Student: One leucine stands out in this site, on a helix where the nanobody's framework, CDR2 and CDR3 converge. It belongs to a stress-response A/B barrel domain-containing protein from Pinidae.

Target: MANSEEESTRTTAIIDFKHTVLAKFKSDLPTQQLQQLIQGLEELCSHLDFVKSFEWGTDFGQVKRQKGFTHIFVITFYGPEGLGAYVSHPLHKSYAEKFMASIEDILILDYSPLYVKSC

Starting nanobody: QVQLVESGGGLVQPGGSLRLSCAASGFTLSSRYMSWVRQAPGEGFEWVSSIFRYGFVYDGDSAKGRFTTSRDDAKNTLYLQMSNLQPEDTGVYYCATGRVFSRSLAFDSWGQGTQVTVSS

Computed backbone of the complex, before any changes:
Amino acid sequence: MANSEEESTRTTAIIDFKHTVLAKFKSDLPTQQLQQLIQGLEELCSHLDFVKSFEWGTDFGQVKRQKGFTHIFVITFYGPEGLGAYVSHPLHKSYAEKFMASIEDILILDYSPLYVKSC
Amino acid sequence: QVQLVESGGGLVQPGGSLRLSCAASGFTLSSRYMSWVRQAPGEGFEWVSSIFRYGFVYDGDSAKGRFTTSRDDAKNTLYLQMSNLQPEDTGVYYCATGRVFSRSLAFDSWGQGTQVTVSS
């Protein structure tokens, strides 16, 4: 096959690495304090150039298998080394202390997607 | 042009308190992250705290439990309320700002600093 046709389509793939956090917040945490905590994470992620994306949400509640977790936070890095840079970052160190003081329970899964549906 | 002017430093006894101010001009404080950084005599810079757009504060180890960082957007002024000051808090305190954090803290504009001296 002619290399000239193939060379125009070759790209270097970047492997996503997802840091996924399910949280159950303390029942006595004021709503405004929870909002400020989430805004703090949004701002932190938006200003770290090694963070590819950030998303979060609350459990929709329809399936009722959430095991008490109410919130999900997903930070996407360009690779697993991004998680290392994130957890060691001084801003994250300060943020994580405040986050951990506000939660009753946490579940963390870190993974690279094994397949992605093309749409 | 961006300008940052610190004030409120001085001589205080151990256990004392000071409130530092940083008046900003040439930009809106809420458009950038703002930080307090200090330098003890003969030492490198130490990050004290940062505050972002919605007021969430990130504290370094030296600030925890003793220092409170706040911002008044109407006055375009950053504050550091320091309490229970000790001799190791002696140094020049700067306010600083940057645009984007990389893998480390980075600052592109600094004030001239205000001297804090804690001595009995």

What surrounds it?

Tutor: That is target Leu91, with Ser94, Tyr95 and Lys98 further along. A neighbouring helix supplies Glu43 and His47, followed by a loop carrying Asp49. Numbering is sequential along each chain. Every structure and outcome here is computed, with no experiment behind it.

Student: With the starting nanobody as the baseline, what does F52H+Y54T+S104Q do?

Tutor: It brings a large predicted loss. In CDR2, Phe52 lies against target Glu43 and His47, and Tyr54 against Gln39 and Glu43; CDR3's Ser104 only grazes the target. The mutant has no reliable pose, but losing those aromatic surfaces is a plausible cause.

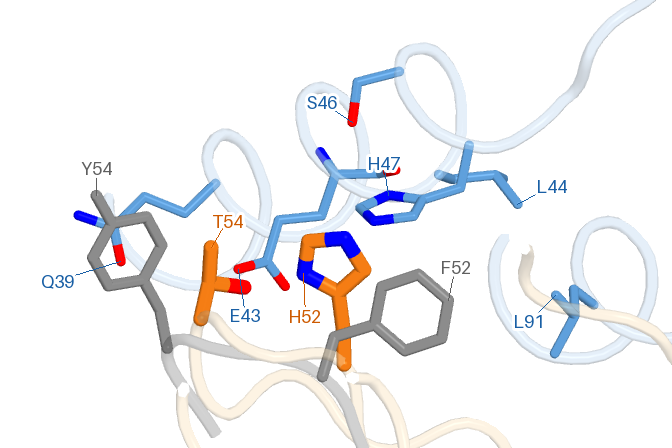
F52H and Y54T overlaid on the earlier pose near target Gln39, Glu43 and His47, with old side chains gray, new ones orange and target residues blue. These views use one predicted model apiece and draw its polar contacts as dashes; some don't hold up in repeat predictions, and the text doesn't count them.

Student: And Y33F+Y58F+S102N?

Tutor: Computed binding goes up sharply, making this the baseline. Phe33 in CDR1 meets target Leu91, where tyrosine had no steady contact. CDR2's Phe58 gives up tyrosine's hydrogen bond to the target Gly40 backbone and rests on Leu91, Ser94 and Tyr95. In CDR3, Asn102 bonds to the target Asp49 backbone, replacing serine's backbone bond to His89. Shedding hydroxyls may suit the nonpolar patch, though the credit cannot be divided.

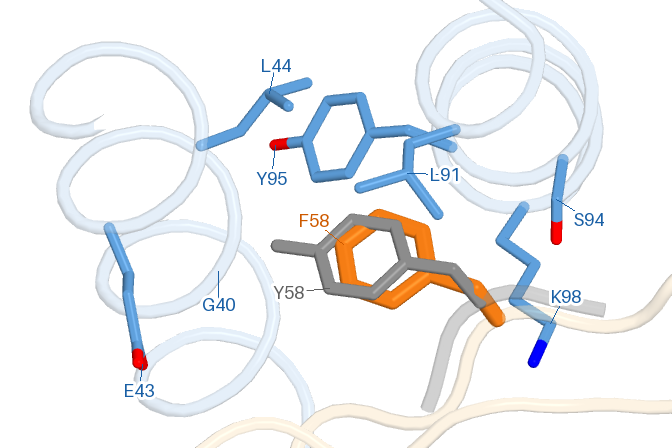
Y58F beside target Gly40, Leu91, Ser94 and Tyr95.

Student: What about F58A?

Tutor: Predicted affinity is far lower, and no dependable pose emerges. A methyl group presumably cannot replace the ring covering target Leu91, Ser94 and Tyr95.

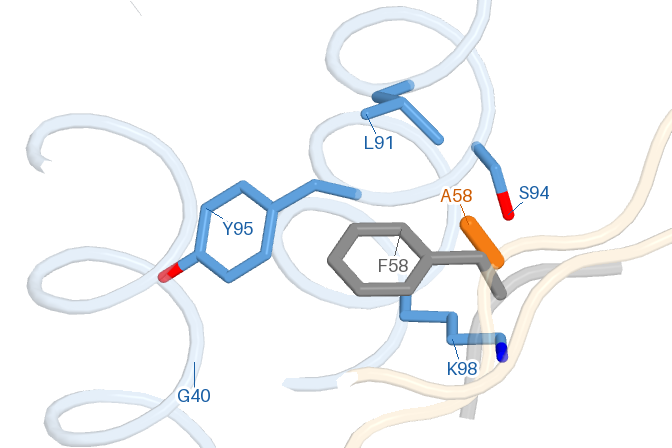
F58A beside target Leu91, Ser94 and Tyr95.

Student: In CDR3, V100Y+F101I?

Tutor: It underperforms heavily in silico, and its placement is uncertain. Baseline Val100 nestles against target His47 and Leu91, while Phe101 hydrogen-bonds through its backbone to His89. Tyrosine might crowd the spot, or branched isoleucine might disturb the loop.

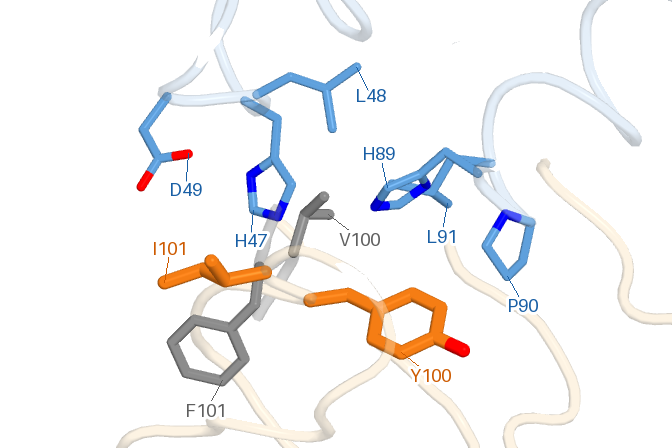
V100Y and F101I near target His47, His89 and Leu91.

Student: How does R53K+F56N+D59E fare?

Tutor: These CDR2 substitutions are expected to reduce affinity greatly. Lys53 hardly reaches target Glu43, which Arg53 held through a backbone hydrogen bond. Asn56 bonds to target Gln36 and Glu43 but loses phenylalanine's packing on Leu37, Tyr95 and Lys98. Glu59 keeps the charge yet loses aspartate's salt bridge to target Lys98. The new polar contacts apparently fail to compensate.

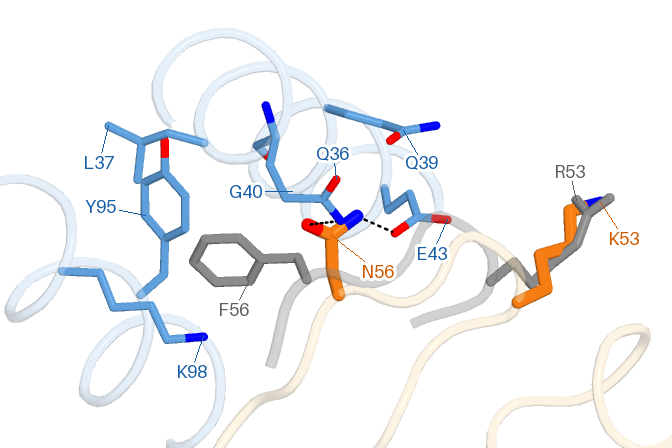
F56N and R53K near target Gln36, Leu37, Glu43 and Tyr95.

Student: And F33V+F58S?

Tutor: Computed binding goes down steeply, leaving no trustworthy pose. Both rings touch target Leu91 in the baseline, and smaller side chains probably leave it poorly covered.

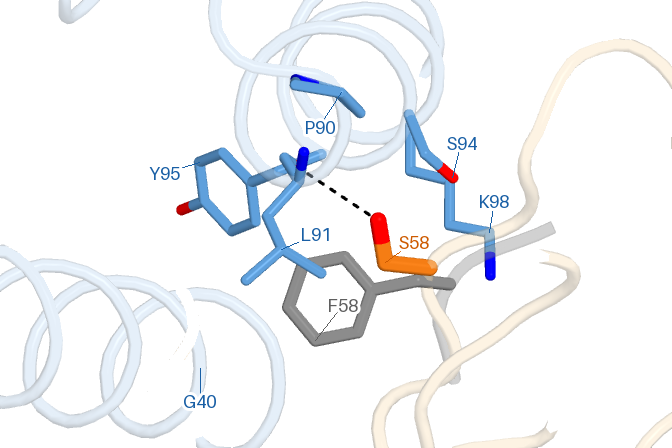
F58S beside target Leu91, Ser94 and Tyr95.

Student: What happens with F52H+F58E?

Tutor: The predicted loss is large, with the pose unresolved. Baseline Phe52 spans target Glu43, Leu44, His47 and Leu91, and Phe58 shares that last leucine. A polar ring and a carboxylate would likely be costly to bury there.

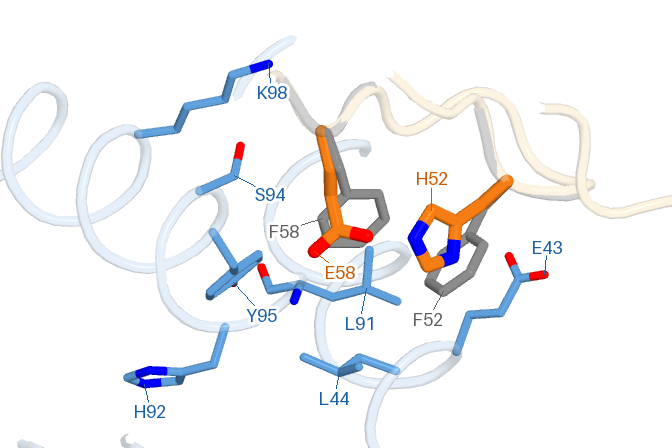
F52H and F58E overlaid on the earlier pose near target Leu44, Leu91 and Tyr95.

Student: How about R53T+Y54R?

Tutor: This pair outperforms the baseline in silico and replaces it. Thr53 keeps the backbone bond to target Glu43 and adds another hydrogen bond to it. Where Tyr54 leaned on target Gln39, Arg54 bonds to that residue's backbone and forms salt bridges with Glu42 and Glu43. Shifting the positive charge along CDR2 seems to aim it better at this acidic patch.

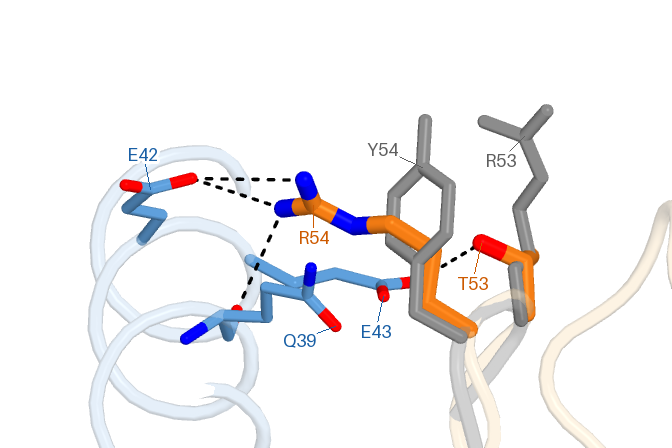
Y54R and R53T beside target Gln39, Glu42 and Glu43.

Student: And V100H+N102T?

Tutor: Predicted affinity is much lower. His100 only brushes target Ser46 and His47, losing valine's contact with Leu91. Thr102 trades asparagine's contacts with target Asp49 and Phe50 for a backbone bond to His89. Binder Phe33 also leaves Leu91, suggesting that the disturbance spreads beyond CDR3.

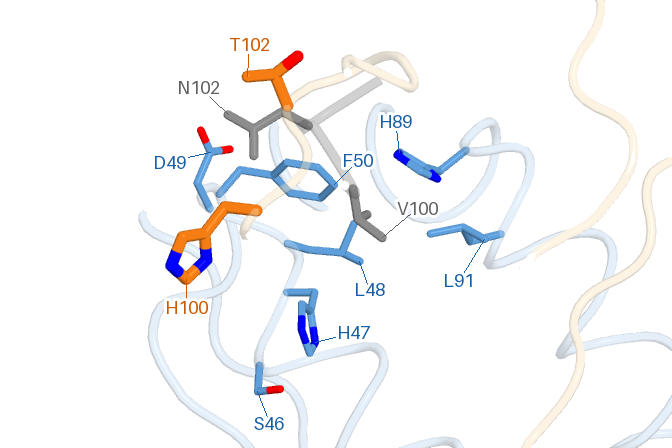
N102T and V100H near target His47, Asp49, Phe50 and His89.

Student: What does V100G do alone?

Tutor: It is expected to reduce affinity severely. Glycine scarcely contacts target His47 and misses Leu91, while binder Phe33 and Phe52 slip off target Leu91 and Leu44 respectively. Valine thus appears to support the neighbouring rings as well as filling its own spot.

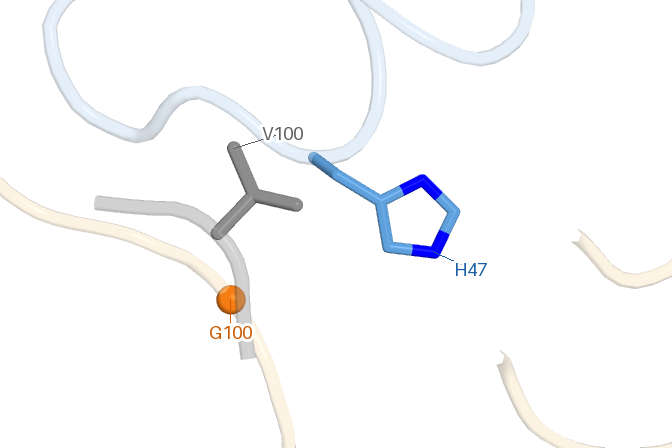
V100G near target His47, with the old binder overlaid on the new pose.

Student: In CDR1, R32H?

Tutor: That gives a predicted gain and joins the baseline. Neither side chain touches the target steadily, so the contacts do not explain it.

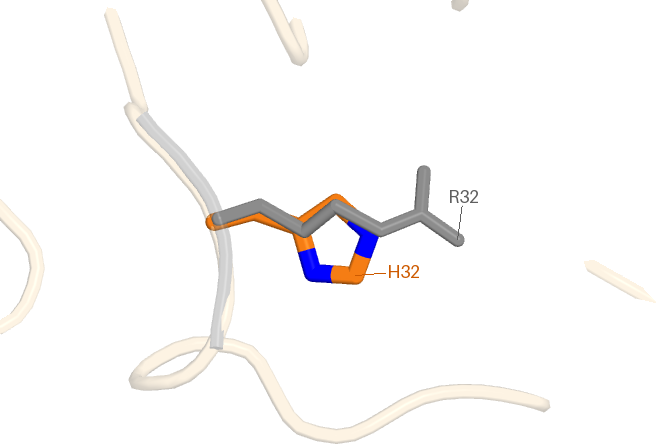
R32H, with no target residue close enough to draw.

Student: And F56W+V57L+F58H?

Tutor: The mutant underperforms by a wide margin in silico and has no convincing pose. Baseline Phe56 fits between the target helices, from Leu37 to Tyr95, where tryptophan may be too bulky. His58 adds polarity beside target Leu91. Val57 bonds to target Lys98 through its backbone, which leucine could in principle preserve.

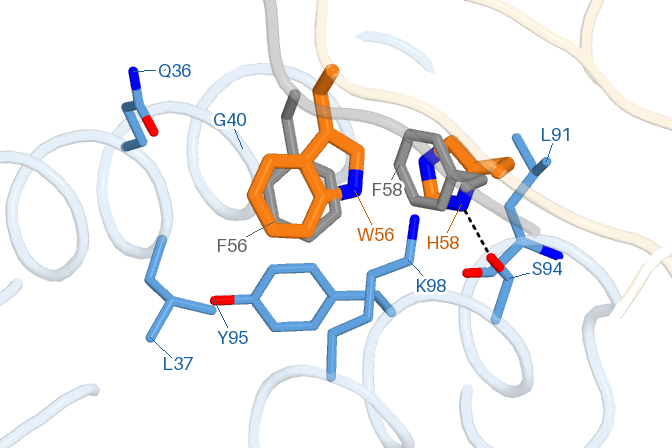
F56W and F58H near target Leu37, Leu91, Tyr95 and Lys98.

Student: What about F33I+V100K?

Tutor: Computed binding goes down. Ile33 moves from target Leu91 to His47, and Lys100 lies along His47 and Asp49 without forming a salt bridge. Both positions abandon Leu91, which may account for the drop.

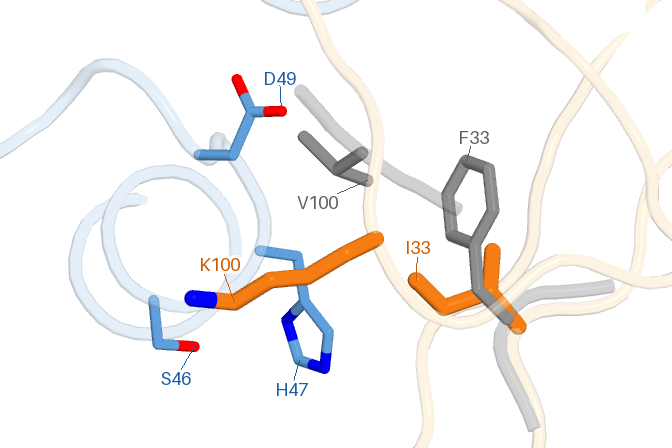
V100K and F33I near target His47 and Asp49, with the old binder overlaid on the new pose.

Student: And F52I+V57I+D59G?

Tutor: A large predicted loss follows. Ile52 retains only target Glu43, losing Leu44, His47 and Leu91. Ile57 and Gly59 keep their backbone bonds to target Lys98 and Ser94, but glycine cannot form the Lys98 salt bridge. The missing ring and charge are the likelier causes.

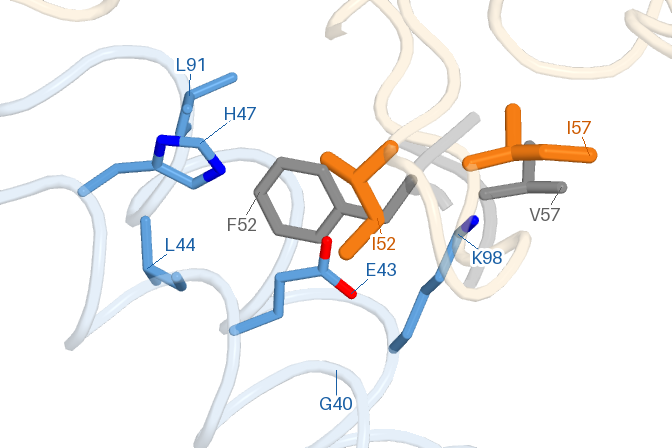
F52I and V57I near target Glu43, Leu44, Leu91 and Lys98.

Student: What does S104A change?

Tutor: Predicted affinity is essentially unchanged, and the baseline keeps serine. Either residue merely skims target His89 and Pro90, so the hydroxyl seems to contribute little.

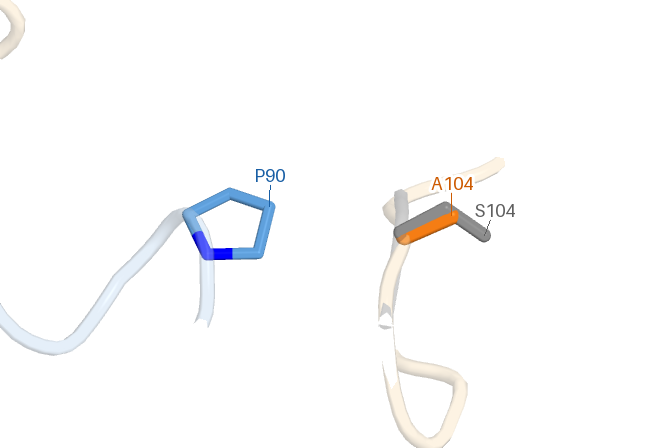
S104A beside target Pro90.

Student: And R54N?

Tutor: It is expected to reduce affinity drastically, with no credible pose. Short, neutral asparagine cannot reproduce arginine's salt bridges to target Glu42 and Glu43. Since an earlier baseline holds its pose with Tyr54, reach may matter alongside charge.

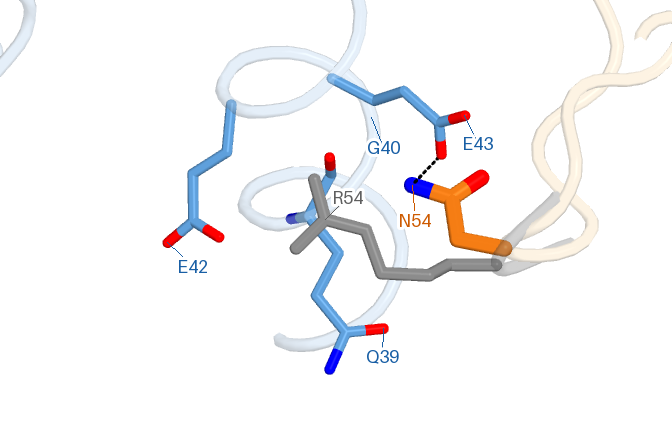
R54N beside target Gln39, Glu42 and Glu43.

Student: Which design comes out best overall?

Tutor: The one carrying R32H+Y33F+R53T+Y54R+Y58F+S102N, which far outperforms the start in silico and has a confidently modelled interface.

Final nanobody: QVQLVESGGGLVQPGGSLRLSCAASGFTLSSHFMSWVRQAPGEGFEWVSSIFTRGFVFDGDSAKGRFTTSRDDAKNTLYLQMSNLQPEDTGVYYCATGRVFNRSLAFDSWGQGTQVTVSS

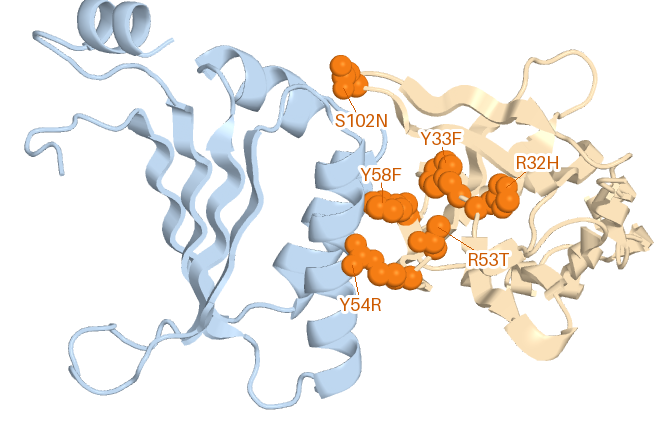
The final complex, with the target pale blue, the binder pale orange and side chains that differ from the start as orange spheres.

Student: So what does this target want from a binder?

Tutor: The predictions favor nonpolar cover around target Leu91, from binder Phe33, Phe52, Phe58 and compact Val100, with Phe56 between the helices. Around that core they favor Arg54 facing target Glu42 and Glu43, Thr53 bonding to Glu43, Asp59 pairing with Lys98, and Asn102 meeting the Asp49 backbone. Single substitutions support positions 54, 58 and 100 most directly; the other interface preferences rest on combined changes. Histidine is favored at 32 for unclear reasons, and 104 accepts serine or alanine. Avoid shrinking the core side chains, putting polar or charged replacements against Leu91, or placing a short, neutral residue at 54.